# Fitting a minibinder to a DUF2283 protein

A surface that mixes oily side chains, acidic groups and exposed backbone asks several things of a binder at once. The nonpolar patches reward being covered, but the polar groups beside them need new partners when they lose their water. That is the problem posed by the strands and loops of this site on a DUF2283 domain-containing protein from Bacteroidota.

Target sequence: MHIIAFMKQPKNRMDTIKITYDNLGNTLDIWFTKPTNDIICDDLENEMIVKRDKSGNILGIEVLNYVKNKQTNVESLPVELSLIHR

The starting design, an 80-residue minibinder: PNLYRITVKAIAKDLETGEVFEGTKEFEKWVKESDIEYVSYSYMGVALRKAYGRVVPNVFDPEKYEHKLDIESELLKEEN

In silico complex, binder last:
Amino acid sequence: MHIIAFMKQPKNRMDTIKITYDNLGNTLDIWFTKPTNDIICDDLENEMIVKRDKSGNILGIEVLNYVKNKQTNVESLPVELSLIHR
Amino acid sequence: PNLYRITVKAIAKDLETGEVFEGTKEFEKWVKESDIEYVSYSYMGVALRKAYGRVVPNVFDPEKYEHKLDIESELLKEEN
Repeated sequence: MHIIAFMKQPKNRMDTIKITYDNLGNTLDIWFTKPTNDIICDDLENEMIVKRDKSGNILGIEVLNYVKNKQTNVESLPVELSLIHR
Repeated sequence: PNLYRITVKAIAKDLETGEVFEGTKEFEKWVKESDIEYVSYSYMGVALRKAYGRVVPNVFDPEKYEHKLDIESELLKEEN
């Protein structure tokens, strides 16, 4: 009788990257983790805001006035995604 | 475009609960005078977060929040 012990690797789970563009405010909002209200926001140059937890880890960013010279509402959010396999 | 000092006072009211959020943000920006209101709208969320120390998401959703922006500007420098 053969007993095969199989050790499973831990699952690799990436948090979903959530990208939201708000036409009224002309803001692009990006979360690298699950969105939460328990954050500290730091103003950076170029109308960028970094969202951090209490430990200083970056949870997301917000970009103000994202679309330059916006004339009409944005109808689609162009994003290019890739995963590089070696 | 000219350099302005812009003060945004943001007010938002939760239409379900009646809770009112109010905050102010000051910034400087090279912008055409005709665009001051437009670029200032982007600062509503920042203004409200500073006053409450928390995120007020989806403030622009007219089904959930009524909002008002009061925008003041001061000309600092003209473009040559």

The structures here are computed, so every effect on binding is a prediction rather than a measurement.

At the start, the binder's first helix lies against target residues including L24, I49, L64 and N65. Its second strand offers lysines to target D43 and E47, and a loop reaches target I39 and L24. Each round modifies the best design so far.

## Round 1: G23V, Y43Q and F60G

Together, G23V, Y43Q and F60G come out far behind the starting design in the prediction. Originally, helix residue Y43 hydrogen-bonds to target E47 and rests against L64, loop residue F60 covers target D22, L24 and G25, and strand residue G23 has no steady partner.

The variant cannot be placed reliably on the target. Losing two aromatic rings is a plausible cause, though the three effects cannot be separated.

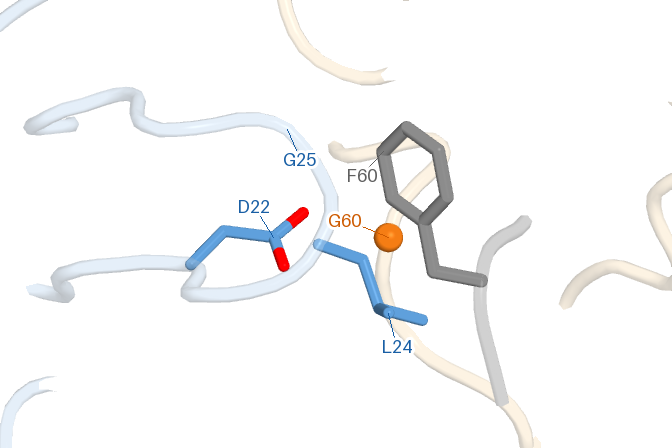
F60G beside target D22, L24 and G25, with the old side chain in gray, the new in orange and target residues in blue. Throughout, dashed lines are the polar contacts of just the one model drawn; only those that persist from model to model count as bonds in the text.

## Round 2: K25H

K25H makes a much poorer predicted binder. On the second strand, K25 forms a salt bridge with target D43, which histidine only grazes. Binder S42 also loses its packing against target L64, although P57 gains contact with target N37. Shorter and mostly uncharged, histidine probably cannot replace the ion pair.

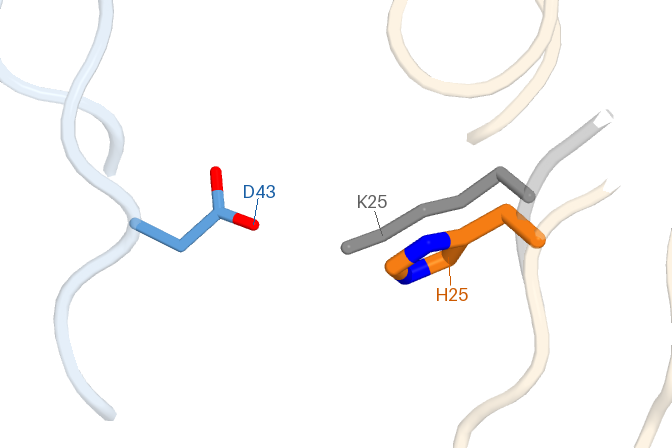
K25H next to target D43.

## Round 3: V55T

V55T leaves the prediction about level. The loop's valine sits against target I39, whereas the similarly shaped but more polar threonine just brushes I39 and N37. This nonpolar contact seems to contribute little, and the starting design stays.

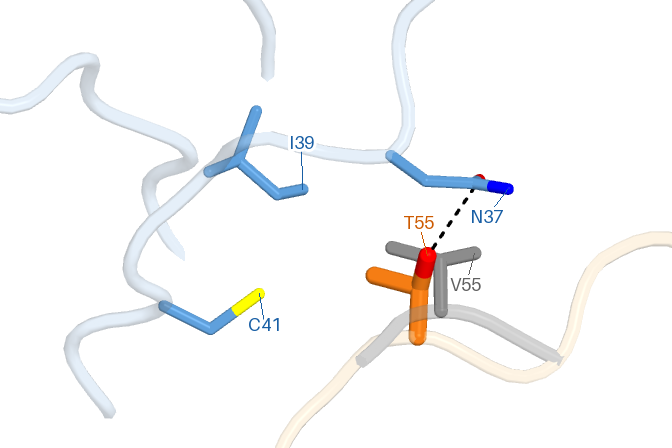
V55T with target N37, I39 and C41.

## Round 4: G53P, R54H and V55K

The calculation favors G53P, R54H and V55K, and all three are carried forward. Where R54 had no steady contact, H54 nestles against target D38, I39, I40 and K54. It also hydrogen-bonds to D38 and pairs backbone to backbone with I39.

P53 lightly touches target I39, and K55 trades valine's packing for a glancing contact with target N37. In the helix, K50 gains contact with target C41 while V46 loses target L64. The new anchor at H54 is an appealing explanation, perhaps with proline stiffening the loop, but the credit belongs to the set.

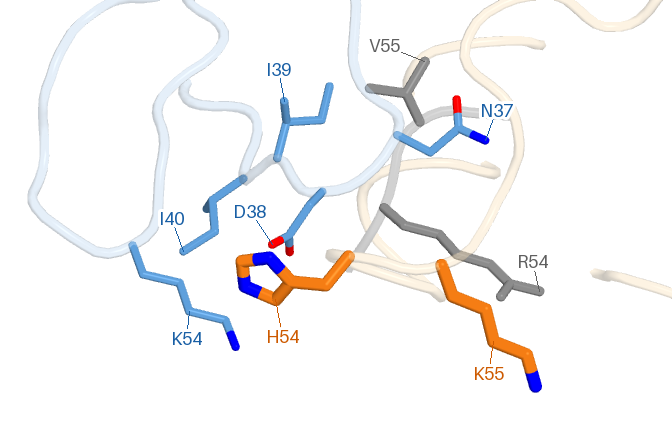
R54H and V55K near target N37, D38, I39, I40 and K54, with the old binder overlaid on the new pose.

## Round 5: Y43V

Y43V is strongly disfavored by the calculation against the best design so far. Tyrosine spans target E47 and L64, supplying both a hydrogen bond and a broad packing surface. With valine, no dependable binding arrangement emerges. It lacks the reach and the hydroxyl, so being nonpolar is apparently not enough.

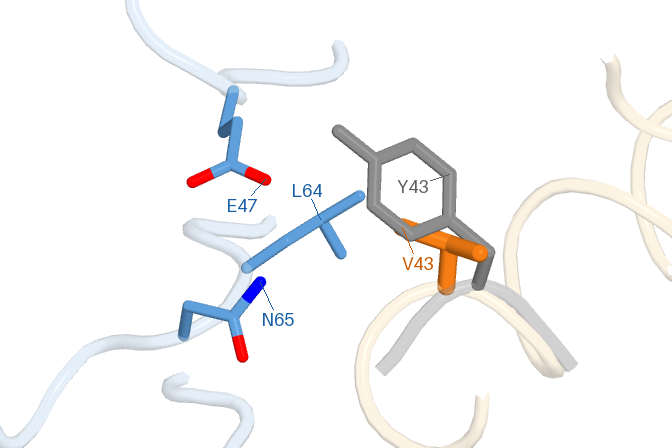
Y43V overlaid on the earlier pose, beside target E47, L64 and N65.

## Round 6: Y43D

Y43D also falls far behind in the prediction. Again the model finds no reliable complex. Aspartate removes the ring and would bring negative charge near target E47. The two replacements together suggest that this position needs tyrosine's size and mixed polar and nonpolar character.

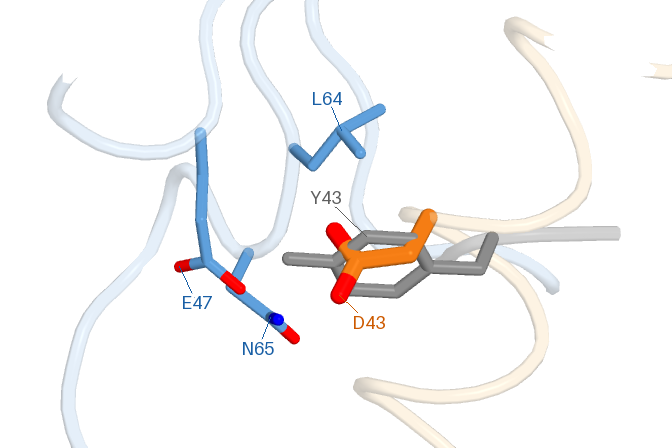
Y43D on the earlier pose, with target E47, L64 and N65.

## Round 7: K50E

With K50E, the design is a far poorer predicted binder. Helix residue K50 lies against target C41 and forms a salt bridge with D43. Glutamate puts a like charge beside that aspartate, probably turning attraction into repulsion. Other contacts go too: R49 leaves target C41, and H54 loses its backbone bond to target I39 and its packing against target K54.

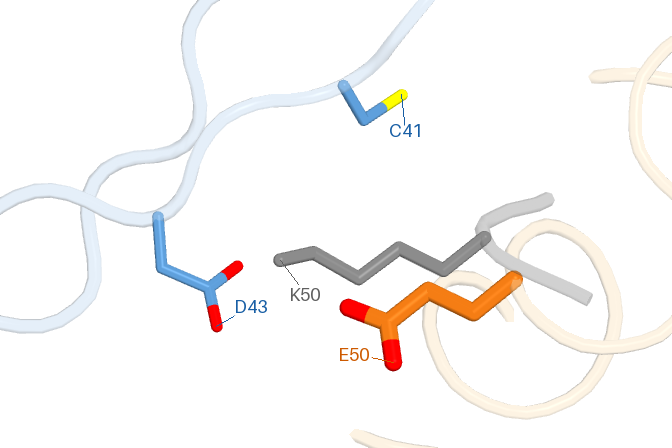
K50E beside target C41 and D43.

## Round 8: S42D, M44Y and P57V

The calculation heavily disfavors the combination of S42D, M44Y and P57V. Helix residue S42 fits against target L64 and N65 and hydrogen-bonds to the backbone of G25, N26 and N65. M44 skims target L24, and P57 rests on target N37.

The variant's placement is uncertain. A charged aspartate may fit badly in serine's snug site, but either other substitution could contribute.

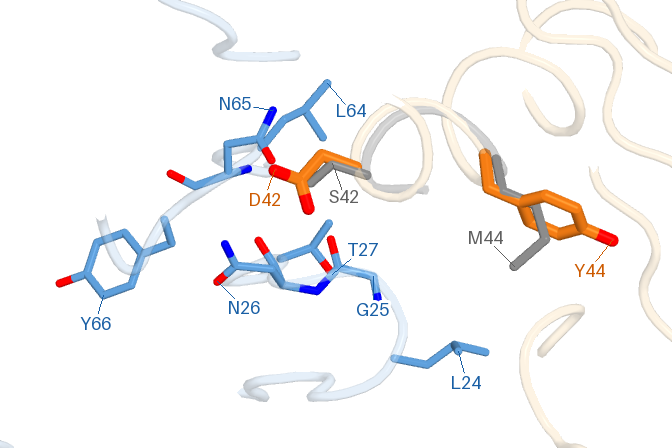
S42D and M44Y overlaid on the earlier pose, near target L24, G25, N26, L64 and N65.

## Round 9: V39T, S42Q and P57H

V39T, S42Q and P57H put the design well behind in the prediction, by a large margin. Beforehand, V39 meets target N65 through packing and a backbone hydrogen bond, next to the S42 network, while P57 contacts target N37. Afterward there is no trustworthy pose to inspect. Glutamine may be too long for the serine site, though this round does not isolate it.

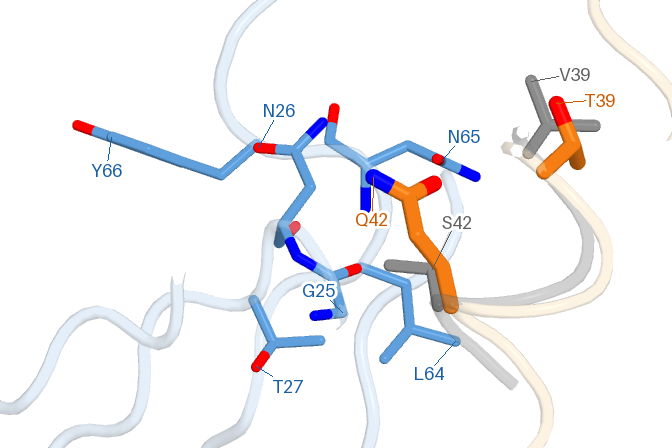
S42Q and V39T on the earlier pose, near target G25, N26, L64 and N65.

## Round 10: S42T

S42T alone yields a much poorer predicted binder. Yet threonine keeps serine's hydrogen bonds to the target backbone at G25, N26 and N65, along with its packing against L64 and N65. The visible loss is the packing of binder V39 against target N65. The extra methyl group may crowd this junction, but the contacts do not fully explain so large a drop.

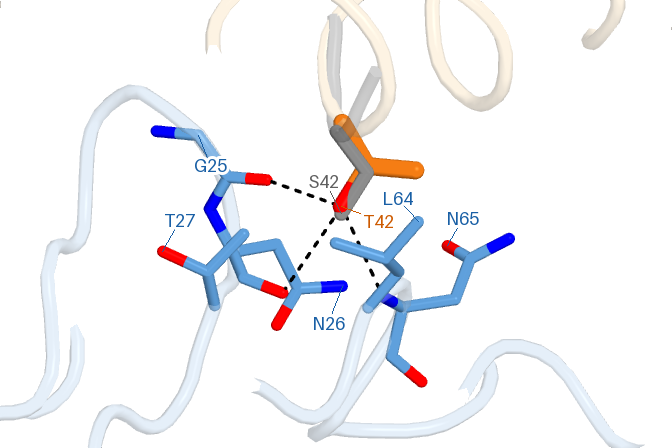
S42T among target G25, N26, T27, L64 and N65.

## Round 11: K29T, Y38H and M44K

As a group, K29T, Y38H and M44K are sharply disfavored by the calculation. In the best design so far, strand residue K29 forms a salt bridge with target E47, Y38 leans on target K70, and M44 hardly reaches target L24. The variant has no convincing docked position. Threonine cannot supply the ion pair, which is one possible reason among three changes.

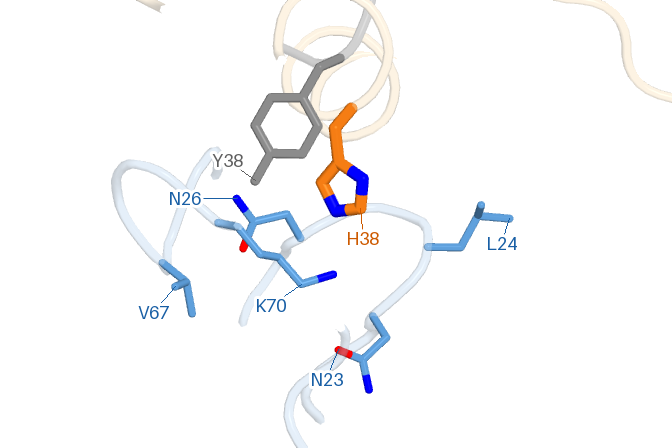
Y38H with target N23, L24, N26, V67 and K70.

## Round 12: Y38K

Y38K comes out ahead in the prediction and joins the best design so far. Tyrosine at this helix position lay against target K70, whereas lysine hydrogen-bonds to that residue's backbone. Two lysines might seem a poor match, but a long, flexible side chain can reach a backbone carbonyl while keeping the charges apart. That bond may account for the gain.

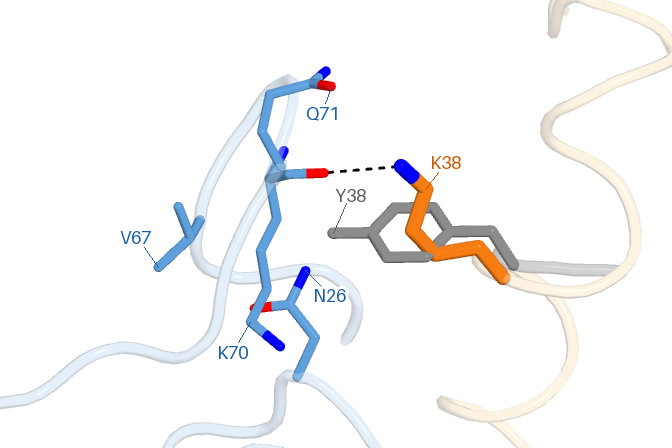
Y38K with target N26, V67, K70 and Q71.

## Round 13: K29H, P53F and V56Y

Combining K29H, P53F and V56Y gives a far poorer predicted binder. K29 had paired with target E47, while P53 and V56 only brushed target I39 and N37, respectively. The new complex is too uncertain to read. Removing the salt bridge could be responsible, as could forcing two bulky rings into the loop around H54.

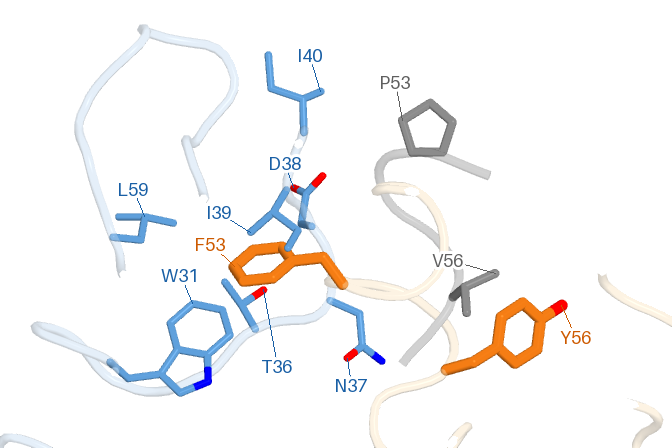
P53F and V56Y overlaid on the earlier pose, near target W31, N37, D38, I39 and I40.

## Round 14: P53A

P53A is disfavored by the calculation. Proline only grazes target I39, and alanine makes no steady contact, so little changes directly. Next door, however, H54 loses its hydrogen bond to target D38, its backbone bond to I39 and its packing against I40. Proline restricts backbone rotation, and it probably helps by holding its neighbor in position.

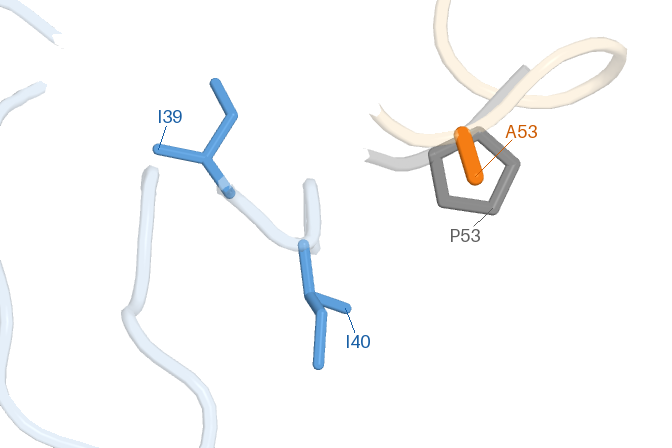
P53A beside target I39 and I40.

## Round 15: K50Y

K50Y comes out behind in the prediction. Tyrosine lies against target C41 and D42 and hydrogen-bonds to D43, including its backbone, but lysine's salt bridge to D43 is gone. Taken with K50E, this suggests that charge matters here: positive does best, neutral worse and negative far worse.

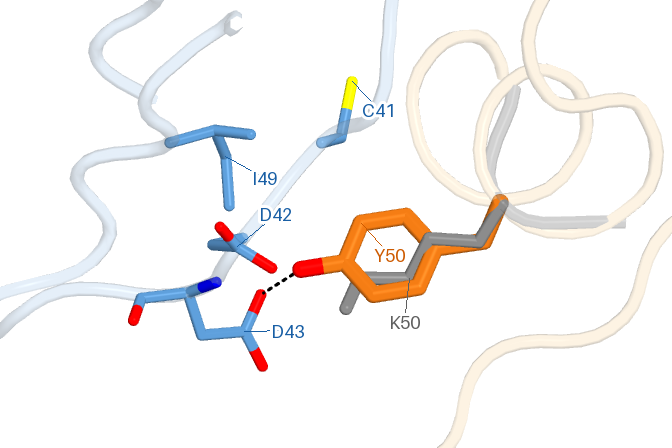
K50Y with target C41, D42, D43 and I49.

## Round 16: K25V, K55R and P57L

The design carrying K25V, K55R and P57L is a poorer predicted binder. Binder positions 55 and 57 merely skim target N37, both before and after. Valine at 25 gives up the salt bridge to target D43, and binder N58 loses contact with target W31. The missing ion pair is a likely contributor, consistent with round 2.

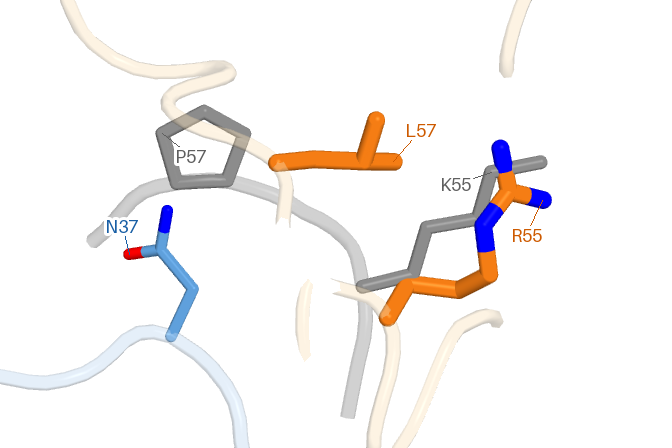
P57L and K55R near target N37.

## Round 17: V46F, K50Y and K55P

V46F, K50Y and K55P land far behind in the prediction. Where V46 contacts target I49, phenylalanine spreads across C41, D43, I49 and L64. Y50 lacks lysine's salt bridge and scarcely reaches target C41 and D42, while P55 lightly touches target N37 and D38.

Meanwhile, H54 loses its hold on target D38 and its backbone bond to I39. The larger ring may displace its neighbors, or the new proline may distort the loop, adding to the cost already seen for K50Y.

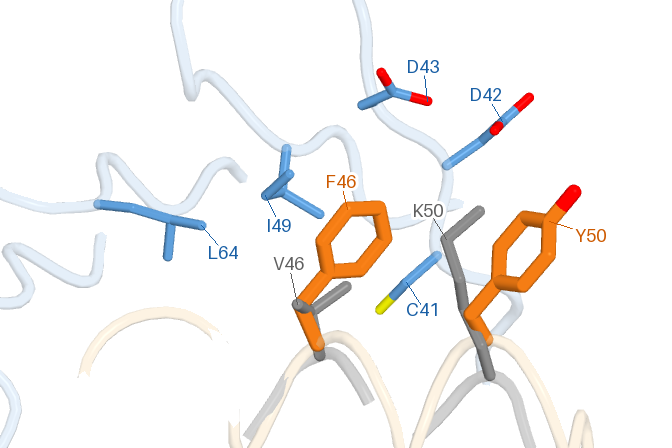
V46F and K50Y against target C41, D42, D43, I49 and L64.

## What this target wants from a binder

The best design overall comes from round 12 and carries Y38K, G53P, R54H and V55K. It is a far better predicted binder than the start, with a confidently modeled interface.

Final sequence: PNLYRITVKAIAKDLETGEVFEGTKEFEKWVKESDIEKVSYSYMGVALRKAYPHKVPNVFDPEKYEHKLDIESELLKEEN

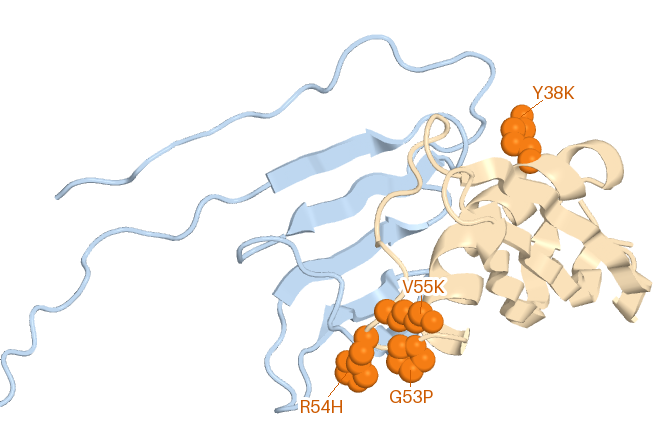
The final complex, with the target in pale blue, the binder in pale orange and side chains that differ from the start as orange spheres.

The predictions favor a closely fitted helix. Binder position 42 does best as a small serine that bonds to the target backbone, and position 43 as a tyrosine spanning target E47 and L64. Around them, V39, Y41 and V46 cover target N65, L24 and I49, respectively, though none is tested alone.

They also favor positive side chains facing the target's acids: K25 and K50 at D43 and, on less direct evidence, K29 at E47. Binder R49 pairs with target E62 but is never varied. A lysine at 38 suits the backbone of target K70. In the loop, the preferred arrangement is H54 against target D38 through I40, apparently supported by P53, while position 55 seems more tolerant.

The changes to avoid, by these predictions, are enlarging S42, shrinking Y43, removing or reversing the charges facing target D43, and disturbing the loop around H54. Bulkier residues can touch more of this target and still be disfavored when those interactions are lost.